Side-chain swaps in a minibinder against a Knr4/Smi1-like protein

Target, a Knr4/Smi1-like domain-containing protein from Actinomycetes: MDLAEFDALAEVLRQKSAASEARHGFALIEGRTATADEITDIERRMGVILPSRYKAFMRNYGGGMFGFVDLLPVIAEPGHDDLLTVNDREFPDRGFVAVAPVGTGDYWGFPVTGGRCRDEVWFRFHDAGEPEVVADDFLEFAASRGLRS

Starting binder, 94 residues: SRRERRIRRLRRKVARFAELLRLVLEDRVRDFGDEELEIKVDQAVERFLQKMEGEVRRLSDLDDEEAERLVEVRAHREVDRSIDEIEELVEKLR

Predicted complex (target, then binder):
């Protein structure tokens, strides 16, 4: 999925998020967008190249709540989990980059080969279960899991 | 009290799930122009809210982290059930 297609799908959620915040005091997209410099810095600190569609998403929508999913932010407030903190704890060898907790101790994220994340989003079991592809790229993942589109 | 603050926080989370659920269900039925399906959407969202209010009250005695986690797991499960229910009704119209 390209970004233009994704933006069209997400527009309904973006408008409803603004209305929900005005009416109820909570948004349906609750993320802080990352700058290009912040993304370059996190790639350097983690020692990986992140997928281009994940980076496009983080620049335009950010981590945090996006519809039905809770995405690890690139940078969080001190004392809160973020991309680096969680991956240093759970995947320090950088064989995998987790981007969202499933809530069961498992993660969605990207396998890493030669310092480069794969484009597909995978489900990674915290135990010995076999990982599974769940989307062809991060924008497809955000559309299917976040928007339930 | 701490318990009361936890209940308010959990209710806010449930309300957010309910808004998202309504958006999804409304999208699934929009093209049919069927008033009975629209009533079923409203009923599904109301059942979700009633079920989750019971869960919030039951789980409010747990610590903050565990209560939050379980409310999310239960809300996702009920969202999936509601979507499946409406999609079955929509499929019968095709």
């Amino acid at each position: 999925m390209d970004l233009a297609e994704f933006d069209a799908l997400a527009e309904v959620l973006r408008q409803k998020s603004a209305a929900s915040e005005a009416r109820h005091g909570f948004a349906l997209i609750e993320g802080r967008t990352a700058t290009a410099d912040e993304i370059t810095d996190i790639e350097r600190r983690m020692g990986v190249i992140l997928p281009s569609r994940y980076k496009a998403f983080m620049r335009n929508y950010g981590g945090g709540m996006f519809g039905f999913v809770d995405l690890l932010p690139v940078i969080a407030e001190p004392g809160h989990d973020d991309l680096l903190t969680v991956n240093d704890r759970e995947f320090p060898d950088r064989g995998f980059v987790a981007v969202a907790p499933v809530g069961t101790g498992d993660y969605w994220g990207f396998p890493v080969t030669g310092g480069r994340c794969r484009d597909e989003v995978w489900f990674r079991f915290h135990d010995a279960g076999e990982p599974e592809v769940v989307a062809d790229d991060f924008l497809e993942f955000a559309a299917s899991r976040g928007l339930r589109s | 009290s701490r318990r009361e603050r936890r209940i308010r926080r959990l209710r806010r989370k449930v309300a957010r799930f309910a808004e998202l659920l309504r958006l999804v269900l409304e999208d699934r039925v929009r093209d049919f122009g069927d008033e009975e399906l629209e009533i079923k959407v409203d009923q599904a969202v109301e059942r979700f809210l009633q079920k989750m209010e019971g869960e919030v009250r039951r789980l409010s005695d747990l610590d903050d982290e565990e209560a939050e986690r379980l409310v999310e797991v239960r809300a996702h499960r009920e969202v999936d059930r509601s979507i499946d229910e409406i999609e079955e009704l929509v499929e019968k119209l095709r």

The site combines target loops around F26, L28, F68 and R148 with nearby helices. Binder helix 1 supplies most contacts, and helix 3 reaches target F68 and R148. All structures and effects on binding are computed, not measured. Swaps always refer to the binder, and the working design is the best so far, initially the starting sequence.

In F17->Y + R28->Y + R69->I, the original side chains respectively pack against target F68, hydrogen-bond to its R148 backbone and graze its G103. The complex shows impaired predicted binding. Binder Y17 keeps its contact and I69 packs on target G103, but Y28 finds no steady partner, so the lost hydrogen bond may be the cost.

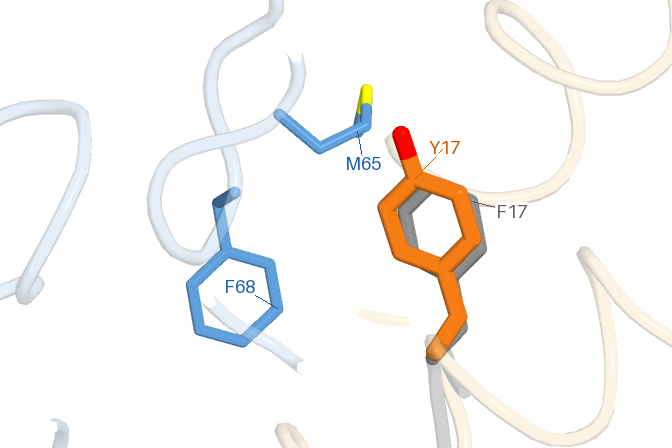
F17->Y near target M65 and F68, with the old side chain gray, the new one orange and target residues blue. These views use one predicted model apiece and draw its polar contacts as dashes; the description keeps to bonds found in a majority of the models.

R16->Q + E19->D + L23->I alters residues touching target F26, L28 and M65; H24 and F26; and L13 and K16, respectively. Binder R16 also hydrogen-bonds to the target backbone at A27, L28 and G67. Predicted binding is far worse than the working design's. Binder D19 hydrogen-bonds to target S20 and H24, and I23 retains target K16, but Q16 keeps only target F26. Glutamine probably cannot reproduce arginine's backbone bonds.

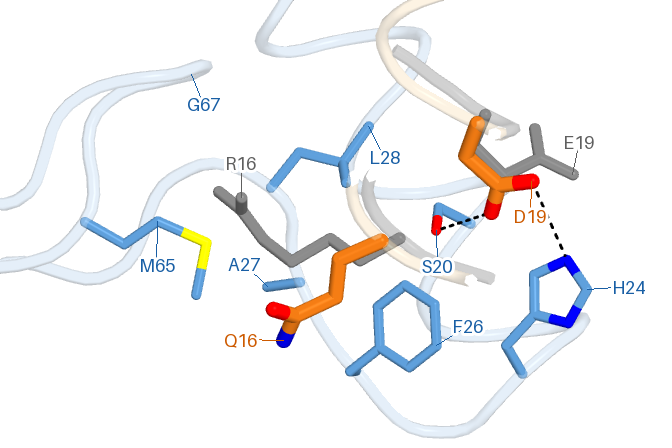
R16->Q + E19->D among target S20, H24, F26 and L28.

R16->K + V24->A + R28->V replaces both arginines that bond to target L28 or R148, and a valine packed against target F68 and R148. It is likely very detrimental to binding. Binder K16 forms a salt bridge with target E30 but no backbone bonds, while A24 and V28 lack steady contacts. Positive charge alone seems not to preserve these attachments.

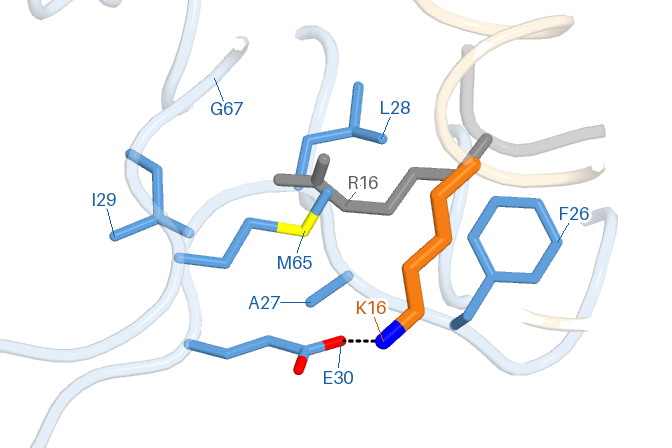
R16->K beside target F26, L28, E30 and M65.

A15->R + L20->R + V24->I changes an alanine resting on target F26, a leucine against target L28, G67 and F68, and the same valine. This mutant is expected to bind far worse. No reliable pose emerges; a long, charged arginine plausibly fits badly in leucine's nonpolar seat.

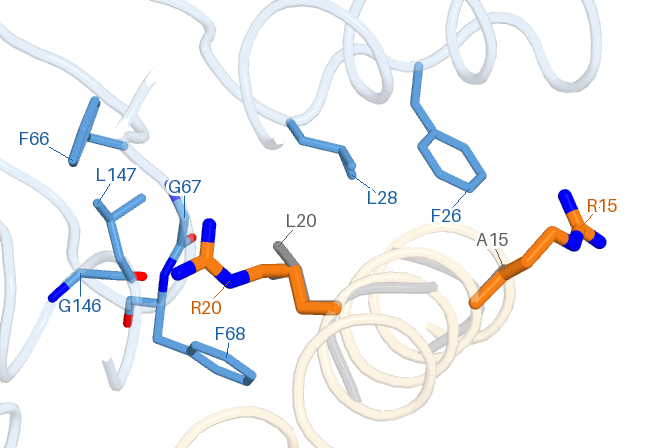
L20->R + A15->R overlaid on the earlier pose, near target F26, L28 and F68.

In R12->W + V24->N + H76->D, the outgoing arginine touches target F26 and bonds to its G25 backbone, the valine meets target F68 and R148, and the histidine packs on target F68. Predicted engagement strengthens, and this becomes the working design. Binder W12 covers target F26 and M65, N24 hydrogen-bonds to the target's L147 and R148 backbone, and D76 forms salt bridges with target R145 and R148. An aromatic ring suits the nonpolar patch and a carboxylate the arginines, though no swap can be credited alone.

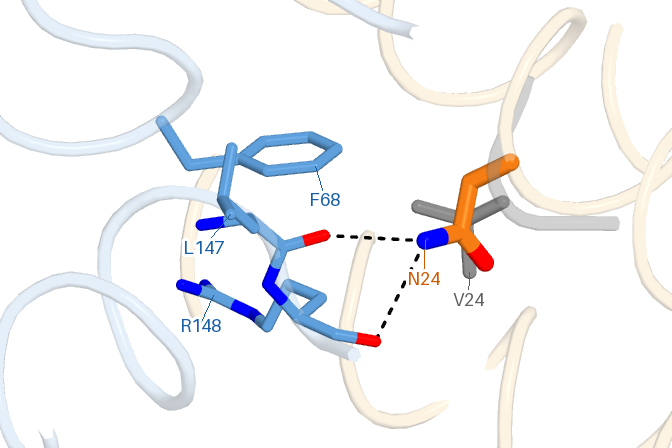
V24->N beside target F68, L147 and R148.

L23->I + D27->Q + L49->V changes a leucine on target K16 and two residues without steady target contacts. The modelled complex shows improved binding, so all three swaps are carried forward. Binder I23 retains target K16, Q27 reaches target V12, and V49, in helix 2, stays off the interface. Binder R69 also gains target T104. The longer, neutral glutamine may suit a nonpolar neighbour better than aspartate does.

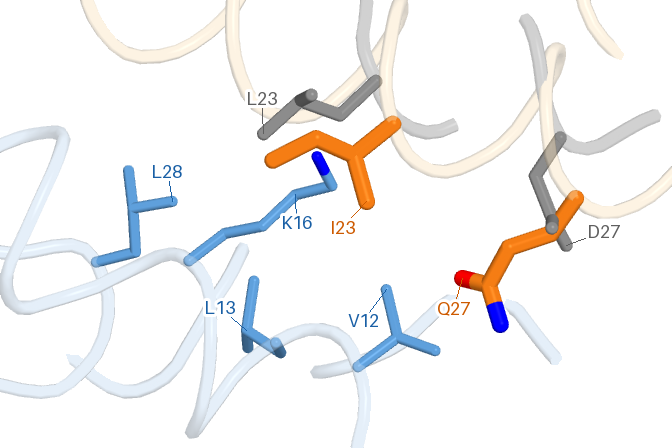
L23->I + D27->Q near target V12, L13 and K16.

F17->I + L21->Y + V79->I alters three residues around target F68, which the leucine only brushes. Predicted binding is far below the working design's. The placement is uncertain, leaving no contacts to explain this, although the new shapes may fit poorly around the ring.

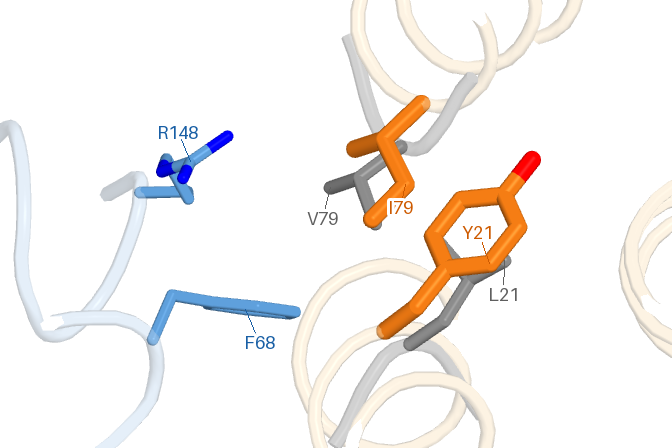
V79->I + L21->Y overlaid on the earlier pose, near target F68 and R148.

R16->F + L21->I + Q27->N replaces the arginine bonded to the target loops, the leucine skimming target F68 and the glutamine on target V12. It is likely highly detrimental to binding. The binder shifts, none of the new residues holds a steady contact, and binder N24 loses its bond to target R148. Phenylalanine cannot donate arginine's hydrogen bonds, which may release the helix.

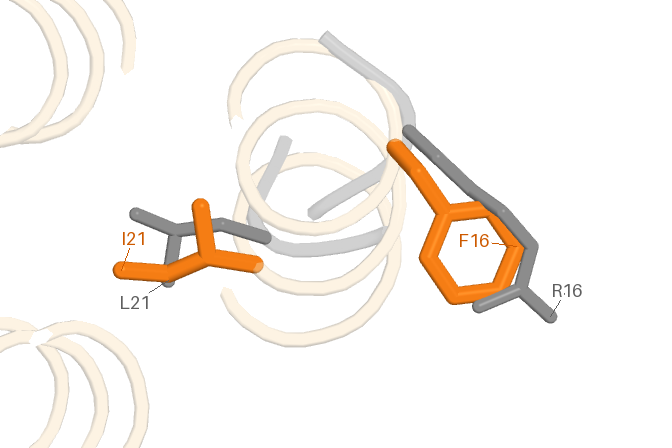
R16->F + L21->I with the old binder overlaid on the new pose and no target residue near enough to draw.

In F17->L + E19->K + R69->Y, the old residues pack on target F68; F26 and L28; and G103 and T104, respectively. The mutant will likely bind much worse. The pose moves, with binder L17 still on target F68, K19 keeping only target L28 and Y69 only target G103. Thinner packing or the charge reversal could be responsible.

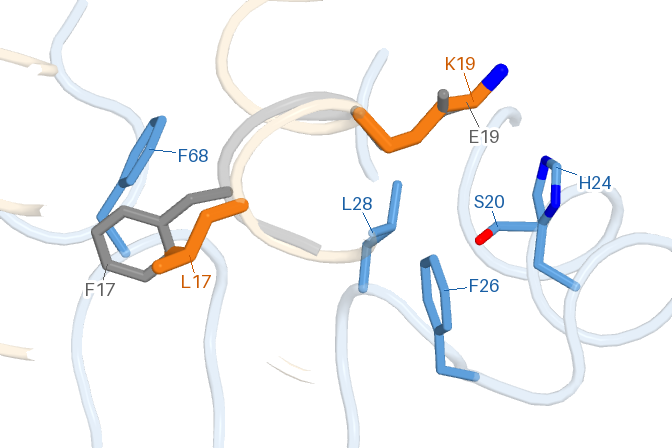
E19->K + F17->L near target F26, L28 and F68.

R16->F + D76->E + D80->E changes the loop-binding arginine and both aspartates paired with target R148, the first also with target R145. Predicted engagement falls sharply, and no dependable pose is found. Losing the arginine could suffice, so tolerance for the longer acids remains unknown.

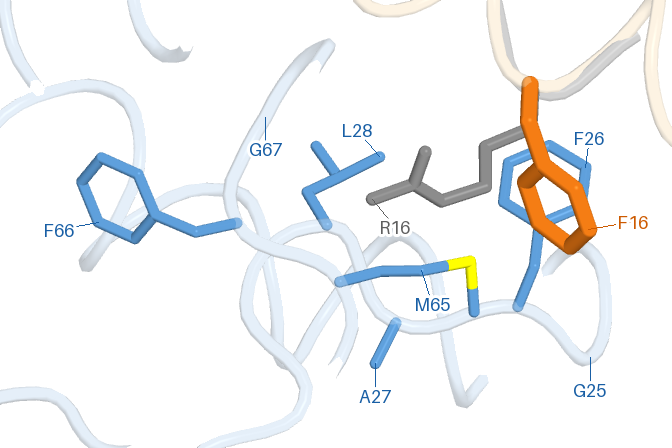
R16->F overlaid on the earlier pose, near target F26, L28, M65 and G67.

A15->T + R16->E + V79->Q replaces the alanine on target F26, the same arginine and the valine on target F68. Computed binding is severely impaired. The complex has no well-defined arrangement; glutamate would probably be repelled by backbone carbonyls that accept arginine's hydrogen bonds.

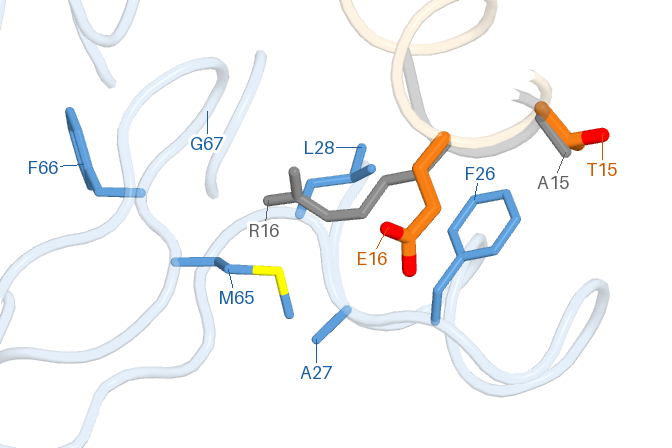
R16->E + A15->T overlaid on the earlier pose, near target F26, A27 and L28.

L21->H + R69->F + V79->D alters two residues at target F68 and the arginine on target G103 and T104. Predicted binding is much worse than the working design's. Binder H21 and F69 keep their predecessors' contacts, but D79 only grazes target F68 and R148. Binder R28 and D80 lose their bonds to target R148, and D76 its bridge to target R145. An acid in place of nonpolar packing may unsettle this network.

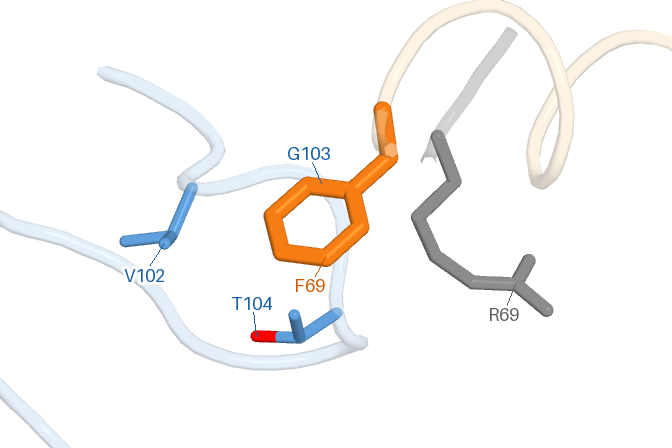
R69->F beside target V102, G103 and T104.

I23->R + R28->H + E72->D changes residues that pack on target K16, bond to its R148 backbone and skim its G103. The combination is likely very harmful to binding. No trustworthy pose results. Arginine may be repelled by target K16, and histidine may be too short for the backbone bond.

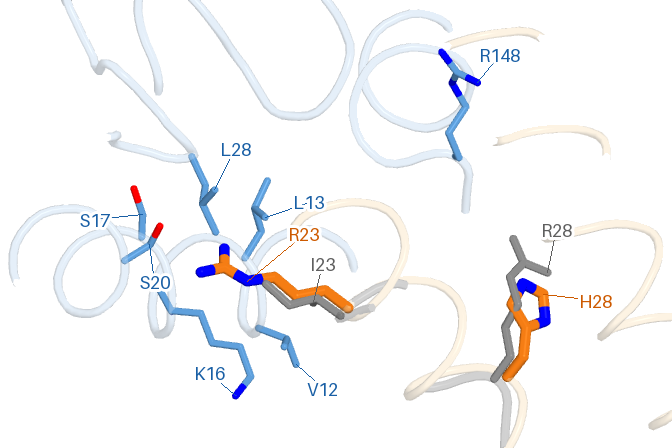
I23->R + R28->H overlaid on the earlier pose, near target L13, K16 and R148.

L20->F + Q27->E + R69->E replaces the leucine among target L28, G67 and F68, the glutamine on target V12 and the arginine on target G103 and T104. This mutant is expected to bind far worse. Its position is unresolved, but phenylalanine, like arginine before it, may be too large for leucine's space.

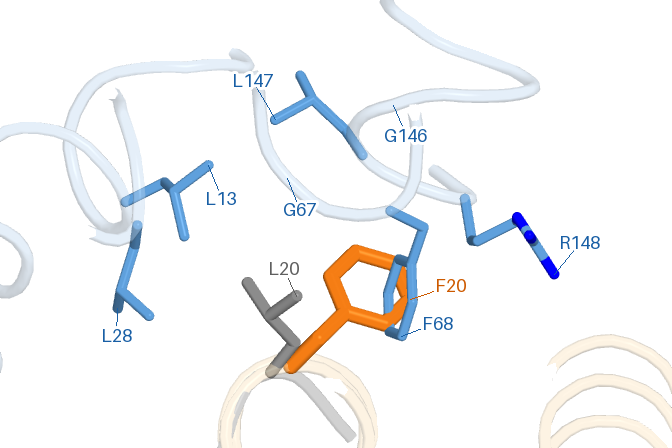
L20->F overlaid on the earlier pose, near target L28, G67 and F68.

R16->S + F17->P + L21->M changes the loop-binding arginine and two residues at target F68. Predicted engagement drops steeply, without a credible pose. Serine lacks arginine's reach, and proline probably disrupts helix 1.

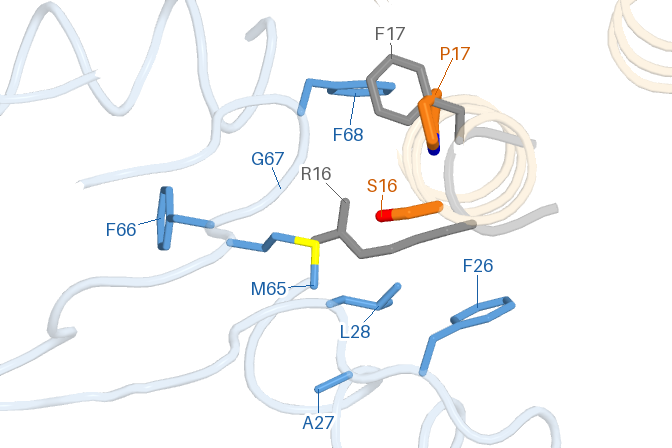
R16->S + F17->P overlaid on the earlier pose, near target F26, L28 and F68.

The best design overall carries R12->W + L23->I + V24->N + D27->Q + L49->V + H76->D. It has a confidently modelled interface and is predicted to bind far better than the start.

Final binder: SRRERRIRRLRWKVARFAELLRINLEQRVRDFGDEELEIKVDQAVERFVQKMEGEVRRLSDLDDEEAERLVEVRADREVDRSIDEIEELVEKLR

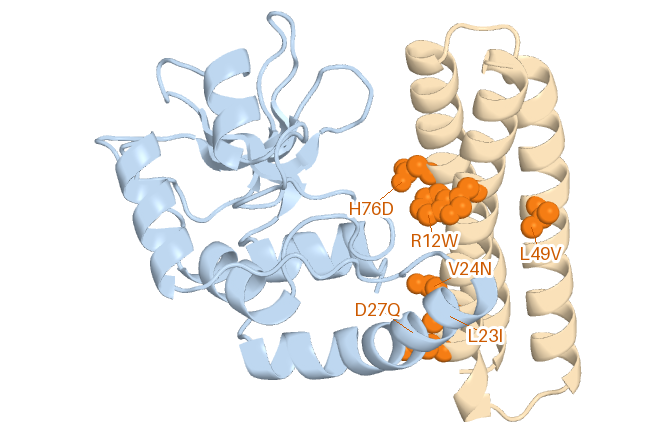
The final complex, target pale blue and binder pale orange, with changed side chains as orange spheres.

Because every mutant combines swaps, preferences at single positions are inferences. The predictions favor arginine at binder position 16, bonding to the target's A27, L28 and G67 backbone; every mutant replacing it fares far worse. They favor nonpolar packing around it: binder W12 and A15 on target F26, and binder F17, L20 and V79 on target F68. The target's C-terminal end appears to want polar partners, with binder N24 and R28 bonding to its backbone and binder D76 and D80 pairing with its arginines. Binder E19, I23, Q27 and R69 add peripheral packing. The predictions argue against bulkier residues at binder positions 15 and 20, polar ones at 79, positive charge at 19 or 23, proline within helix 1, and the loss of either backbone-binding arginine.